# A minibinder against an anti-sigma factor antagonist

The surface this binder covers is a largely helical patch on an anti-sigma factor antagonist from Actinomycetes, where greasy side chains lie beside a few polar ones. The binder has 64 residues and faces it with its second and third helices. All structures and binding outcomes here are computed predictions, with no assay behind them.

The target sequence: MSPLPIGSGTLREVDVPHDADPGDSAGPAAVPHCAVAESQLGDVRVLTVAGTVDVLTAPQLKAAIAAAAGSSPTAIVVDLTAVEFLASTGMGVLVEAHGQLAPAVRLVVVADGPATSRPLKLVGIANIIDLFSTLDEAVADITG

The starting binder: RSRSERIAEKFNKAMELLVEYKESGDEEVLEEYGEAMRELYEESGGNSREAIEIAAEFVEAVLQ

Folding the sequences together gives this model.
Amino acid sequence: MSPLPIGSGTLREVDVPHDADPGDSAGPAAVPHCAVAESQLGDVRVLTVAGTVDVLTAPQLKAAIAAAAGSSPTAIVVDLTAVEFLASTGMGVLVEAHGQLAPAVRLVVVADGPATSRPLKLVGIANIIDLFSTLDEAVADITG
Amino acid sequence: RSRSERIAEKFNKAMELLVEYKESGDEEVLEEYGEAMRELYEESGGNSREAIEIAAEFVEAVLQ
């Protein structure tokens, strides 16, 4: 009851952390991390992924795909053009998601760099999941 | 003769193709490798997340 004296009118700082601590993101950490942004293009959800997709961050990608799938879109495009490193766990997330979503929701990937498209092709994922070099190509294929 | 021996033979063939691609840069060899991996996945019971992750680690090891 009491730290009341501090005023009877003005509440003060019990501003303790985080009941709705949403978004107090850390400063400029130089550690690898993954950012996933969702956007919508008609009935297609586009996930723009940046940074590093590895064992520590692949769960973020998995969660983003699951969230995008919750609206039952026609397709989900996972755009990896801003990804700097794609580890085996990230590739596993993509294949798992494809197997859970197809054929009702088409999952495709956009990748065009040595960190992403080459490993995806060498593991054989491009024979499982459609791989496009640009977002425009992926969208054109889905809507054509 | 057995299923696991056939799977192992397909894996060994795929890895030989990957090594050949690394040494030659020949894109036709890469295409043969991709087909061999697809067949391996199908014979092994599908494209499971675990199988893909194992293959990706082998690919990284060969190419590094």

One stretch of the patch runs from target Ser88 to Glu96, and the other from Leu122 to Ile128. Each trial mutates the reference, meaning the best binder so far, and is compared with it.

## Around the target's Val95 and Glu96

Our first trial is Y33R+R49H+I52V. In helix 2, Tyr33 rests on target Leu122 and hydrogen-bonds to its backbone. In helix 3, Arg49 touches target Gly92 and forms a salt bridge with Glu96, though it lies near the like charge of Lys62, while Ile52 contacts target Met91, Val95, Val123 and Ile125. Do these mutations make a better binder?

No, predicted binding is about the same, and the reference stays. Arg33 preserves both contacts with Leu122, His49 trades the salt bridge for packing on Val95, and Val52 retains only Val95 and Ile125. Binder Leu30 also reaches target Lys121. Gains and losses may cancel.

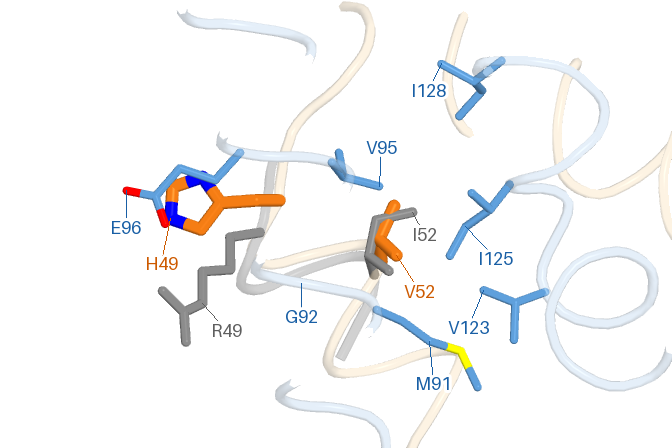
I52V and R49H near target Met91, Val95 and Glu96, with old side chains gray, new ones orange and target residues blue. Dashes in these pictures mark polar contacts in a single prediction; the discussion ignores those that don't recur across predictions.

Suppose someone claims that R49S alone, shortening the arginine that pairs with target Glu96, improves on the reference. Do you agree?

The prediction disagrees: binding is worse, and the binder finds no reliable placement. Serine probably offers too little reach to replace arginine's contacts.

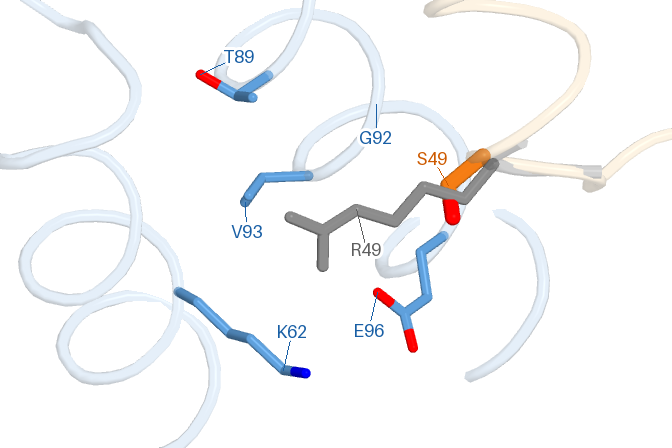
R49S with target Lys62, Gly92 and Glu96.

R49A replaces the same arginine, which lies across target Gly92 and Glu96, with a residue that favors helices. If built, would it beat the reference?

Probably not; it is predicted to fall short, again with an uncertain pose. Since alanine suits a helix, the lost side chain seems a likelier cause than a disturbed backbone.

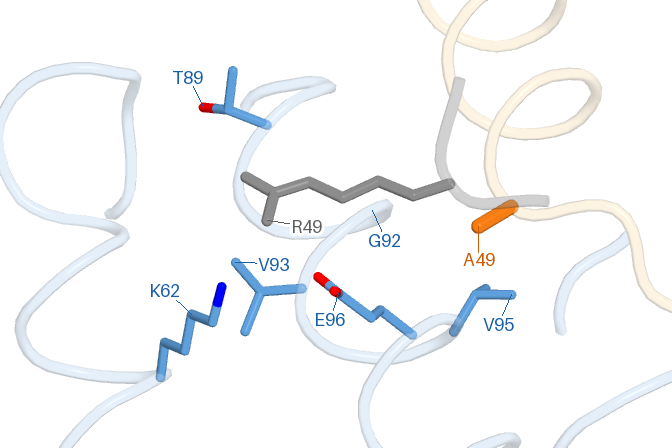
R49A with target Gly92, Val95 and Glu96.

## From the target's Ser88 across to Val123

Next comes Y33I+G34T+A56I. Tyr33 holds target Leu122, Gly34 grazes target Asn127, and Ala56 sits against target Ser88, Met91 and Val123. Would you keep this variant or drop it?

Drop it; predicted binding suffers, and no dependable complex emerges. Isoleucine may crowd the space that Ala56 fills, but any of the three mutations could be responsible.

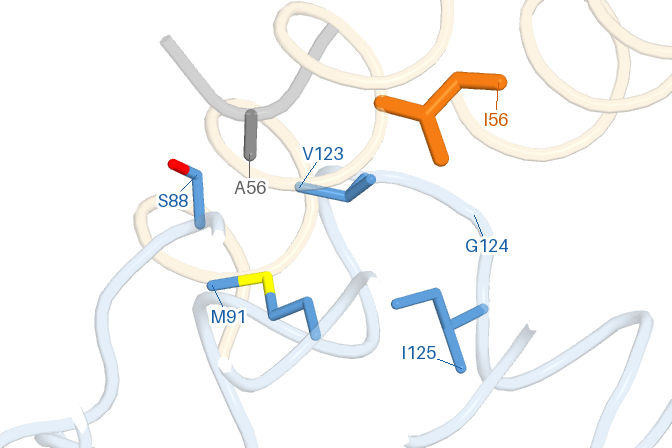
A56I laid onto the reference's pose, with target Ser88, Met91 and Val123.

Glu53, in helix 3, lies against target Ser88, Thr89 and Gly92. Is it fair to say that E53P outperforms the reference?

No, it is predicted to underperform, and its position on the target is unclear. Proline lacks the backbone NH that a helix needs, so it may distort helix 3 as well as removing glutamate's contacts.

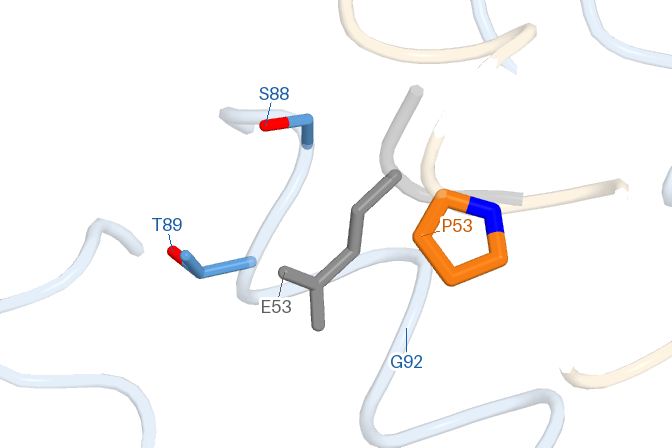
E53P with target Ser88, Thr89 and Gly92.

R49G removes the side chain that bridges to target Glu96 altogether. Does that make a better binder?

No, a worse one by prediction, with no settled pose. Serine, alanine and glycine now agree, suggesting that the starting design relies on a sizeable residue here. It may not have to be arginine, since histidine was tolerated alongside other mutations.

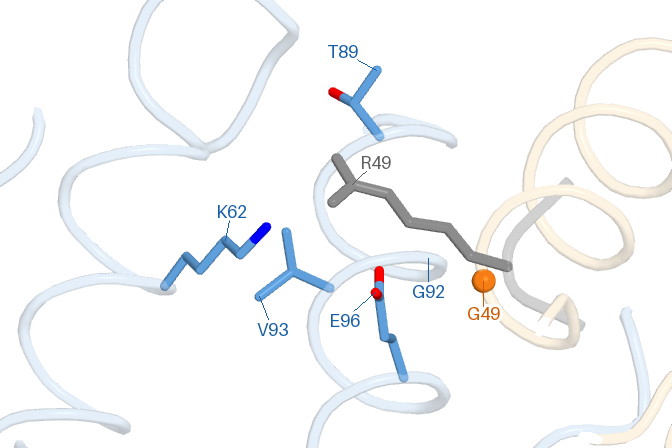
R49G with target Lys62, Gly92 and Glu96.

Ala55, in helix 3, only brushes target Val123. Would you agree that A55M binds better than the reference?

You should, as predicted binding is far better, and this variant becomes the reference. Met55 packs against Val123, although binder Ala56 loses target Met91 and binder Leu63 loses target Leu122. The long, flexible, nonpolar side chain plausibly fills space that alanine leaves empty. This mutation comes alone, so the credit is its own.

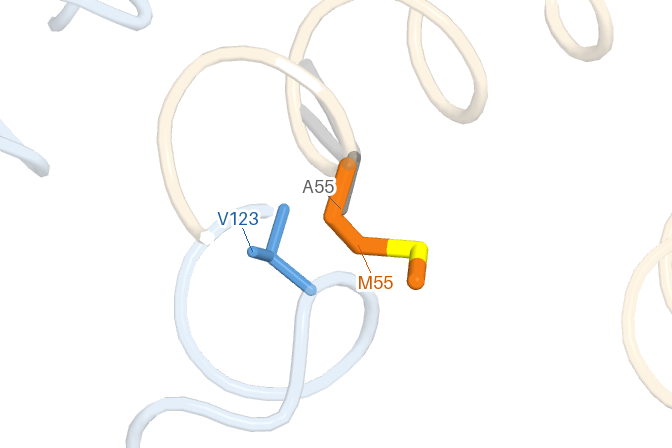
A55M with target Val123.

Now consider M37A+E53A+A61R. Met37, in helix 2, presses on target Val123, Glu53 lies by target Ser88 and Thr89, and Ala61 has no lasting target contact. If built, would this variant beat the reference?

Probably not; it is predicted to fall far short, without a trustworthy pose. Trimming two contacting side chains likely weakens the hold on both stretches of the patch, though we cannot apportion the loss.

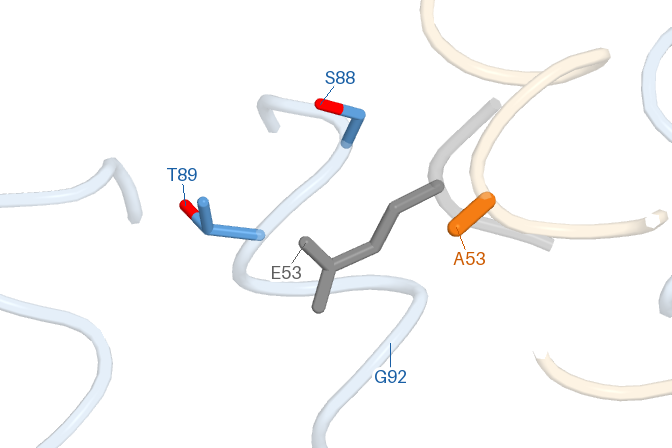
E53A with target Ser88, Thr89 and Gly92.

N47E+E53K changes two charges. Asn47, in the loop before helix 3, touches target Ile128, and Glu53 covers target Ser88, Thr89 and Gly92. Keep it or drop it?

Drop it; modelled binding is worse. Glu47 makes no consistent contact, and Lys53 leaves the Ser88 region for a salt bridge with target Glu96. Binder Arg49 shifts from target Gly92 toward Val95 and Gly99, binder Ile52 loses target Met91, and binder Leu18 gains target Leu122. The new ion pair apparently does not repay the packing given up.

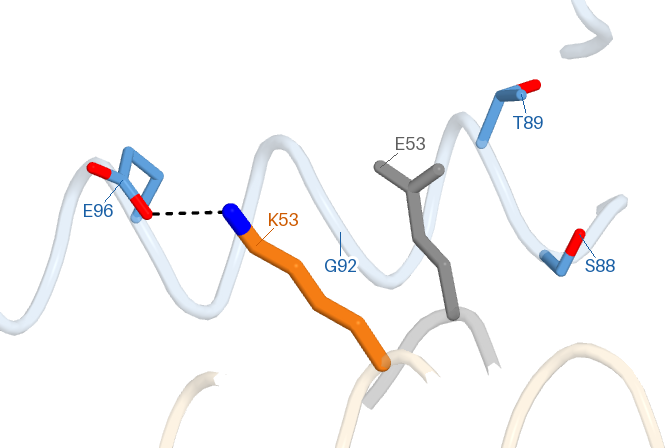
E53K with target Ser88, Thr89 and Glu96.

## Between the target's Ser88 and Ile128

Take R38K+R49G+I52A. Arg38, in helix 2, skims target Asn127, Arg49 pairs with target Glu96, and Ile52 now contacts target Met91, Val95, Ile125 and Ile128. Can we say this variant outperforms the reference?

Yes, it is predicted to bind better, and all three mutations are carried forward. Lys38 packs on Ile128, Gly49 hardly meets the target, and Ala52 retains only Val95. Binder Tyr41 gains target Val95 and Ile125, and binder Met37 moves from target Val123 to Gly124, while binder Asn47 and Glu53 lose target Ile128 and Gly92, respectively.

Smaller residues on helix 3 may let Tyr41 settle into the greasy patch, but no mutation is isolated. R49G alone lowered predicted binding in the starting design, so its effect seems to depend on its companions, which now include Met55.

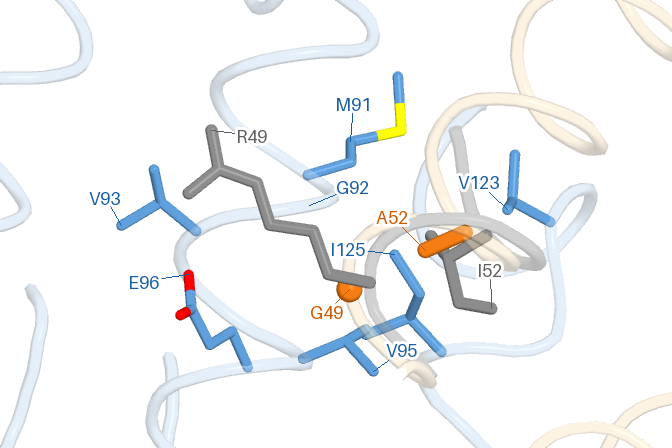
I52A and R49G with target Gly92, Val95, Glu96 and Ile125.

In G34A+E53D, the glycine just reaching target Asn127 gains a methyl group, and the glutamate on target Ser88 and Thr89 loses a carbon. Does this make a better binder?

No, a far worse one in the prediction. Ala34 still only grazes Asn127, and Asp53 keeps both neighbors and adds a hydrogen bond to Ser88. However, binder Tyr41 loses target Val95, and binder Met37 slips from target Gly124 back to Val123. The shorter acid may draw the binder into a poorer fit.

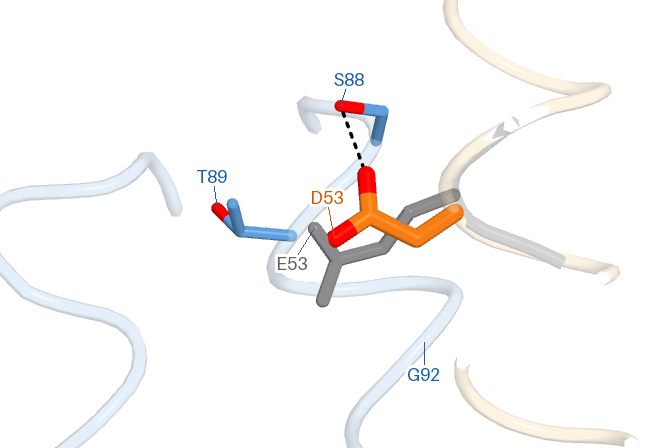
E53D with target Ser88, Thr89 and Gly92.

E53D+A56G shortens the glutamate on target Ser88 and Thr89 again, and trims the alanine against target Ser88, Met91 and Val123. Would you back the claim that it improves on the reference?

The prediction does not; binding is far worse. Asp53 again hydrogen-bonds to Ser88, Gly56 scarcely reaches its three neighbors, binder Tyr41 again loses target Val95, and binder Met37 regains target Val123. Aspartate is the shared suspect, though glycine may also cost packing and helix stability.

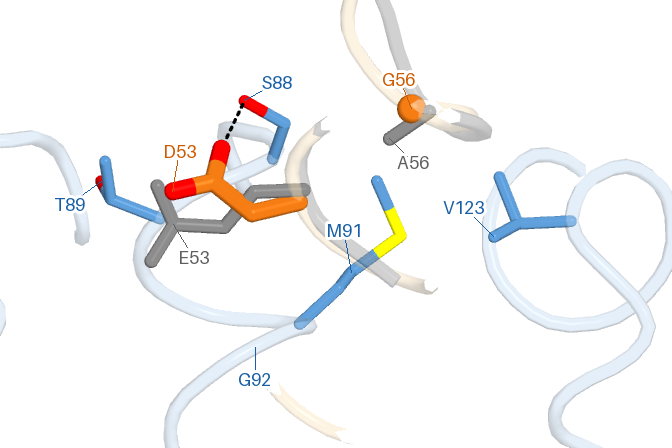
E53D and A56G with target Ser88, Thr89, Met91 and Val123.

A52V+E53S enlarges the residue on target Val95 and shrinks the one on target Ser88 and Thr89. If built, would it beat the reference?

Probably not; it is expected to fall far short. Val52 adds target Met91 and Ile125, while Ser53 hydrogen-bonds to the Ser88 backbone but loses Thr89. Binder Tyr21 and Gly49 gain hydrogen bonds to target Arg118 and Glu96, and binder Lys38 gains target Asn127. Yet binder Tyr41 loses Val95 and Ile125, and binder Met37 loses target Gly124. Valine may take Tyr41's room, or serine may shift the fit; either way, the added hydrogen bonds do not appear to compensate.

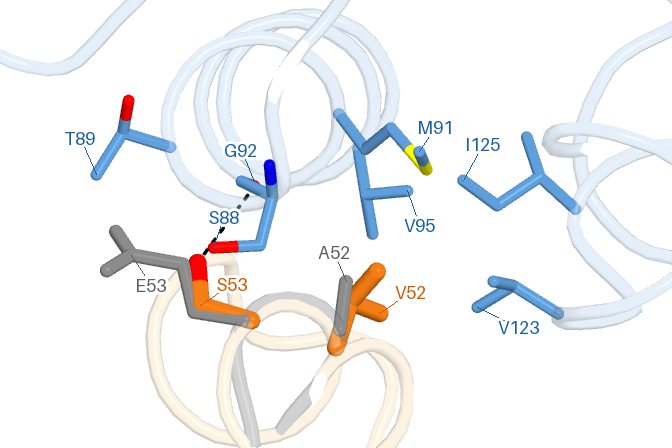
A52V and E53S with target Ser88, Thr89, Met91, Val95 and Ile125.

## The target's Leu122 and the binder's periphery

E50K+L63F alters both ends of helix 3. Glu50 has no regular target partner, and Leu63 is back against target Leu122 in the current reference. Keep it or drop it?

Keep it; predicted binding improves, and this becomes the reference. Lys50 still has no partner, while Phe63 packs on Leu122. The broader ring may cover that leucine better, though the charge reversal could also contribute.

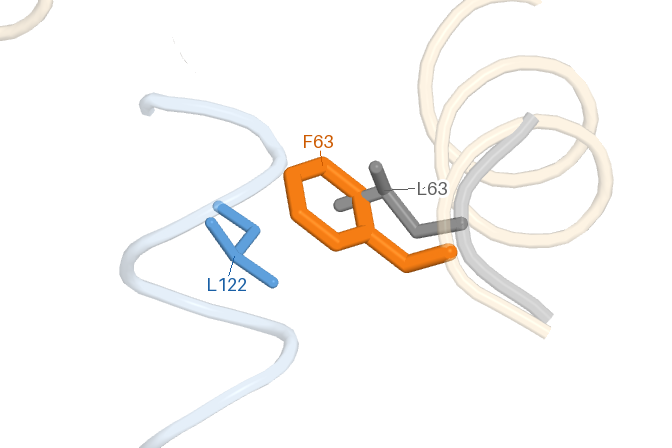
L63F with target Leu122.

M15R+A51V+I54E changes one residue in helix 1 and two in helix 3, none in steady contact with the target. Is it accurate to say it outperforms the reference?

No, predicted performance is on par, so the reference stays. The new residues also stay clear of the target, which probably explains the tie. Binder Tyr41 gains target Gly124, and binder Met55 regains a contact with target Val123 that had lapsed, while binder Glu57 loses its hydrogen bond to target Ser88.

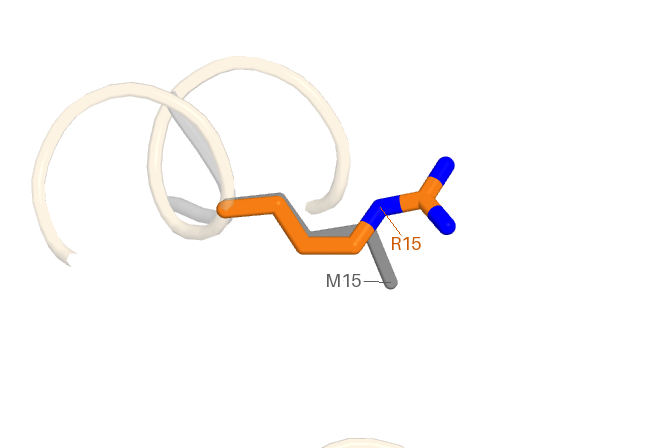
M15R, with no target residue close enough to draw.

In E9A+K13R+E53A, Glu9 and Lys13 of helix 1 have no stable target contact, while Glu53 rests on target Ser88 and Thr89. Does this make a better binder?

No, it is predicted to be worse. Ala9 and Arg13 remain off the interface, and Ala53 keeps Ser88 but loses Thr89. That loss is the likeliest cause, though the mutation is not isolated.

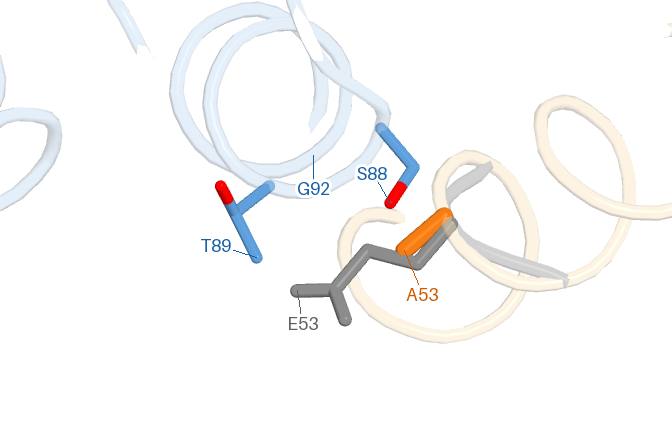
E53A with target Ser88, Thr89 and Gly92.

## What the target asks of a binder

The best design carries R38K+R49G+E50K+I52A+A55M+L63F. It is predicted to bind far better than the starting design, with a confidently modelled interface.

Its sequence: RSRSERIAEKFNKAMELLVEYKESGDEEVLEEYGEAMKELYEESGGNSGKAAEIMAEFVEAVFQ

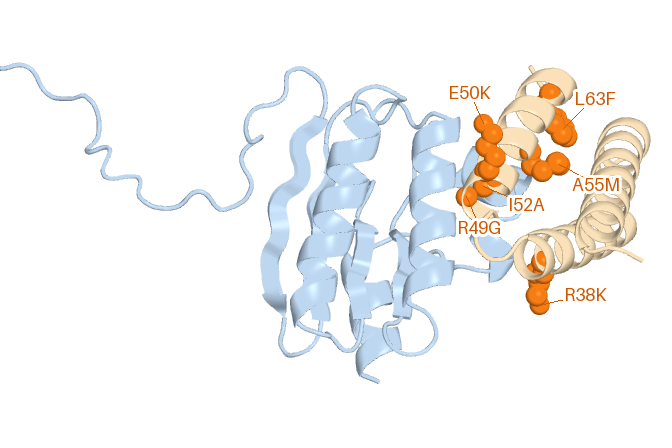
The final complex, with the target pale blue, the binder pale orange and side chains that differ from the start as orange spheres.

The predictions favor nonpolar cover for the target's greasy patch. Binder Tyr33, Val59 and Phe63 surround target Leu122, with Tyr33 also bonding to its backbone. Binder Tyr41 spans target Val95, Ile125 and Ile128 and hydrogen-bonds to the Val123 backbone, flanked by binder Met37 on target Gly124 and binder Lys38 on Ile128. Methionine at binder position 55 gives the clearest single gain, although its contact with Val123 does not persist in the final model.

Where helix 3 lies close to the target, the predictions favor alanine at 56 and, in this combination, glycine at 49 and alanine at 52. They favor glutamate at 53, against target Ser88 and Thr89, with binder Glu57 hydrogen-bonding to Ser88 nearby. Every variant replacing Glu53 is predicted to bind worse, though only proline is tested alone.

They argue against proline within helix 3, against shrinking Arg49 without other changes, and against accepting a new hydrogen bond or salt bridge at the cost of packing, especially that of binder Tyr41 on target Val95.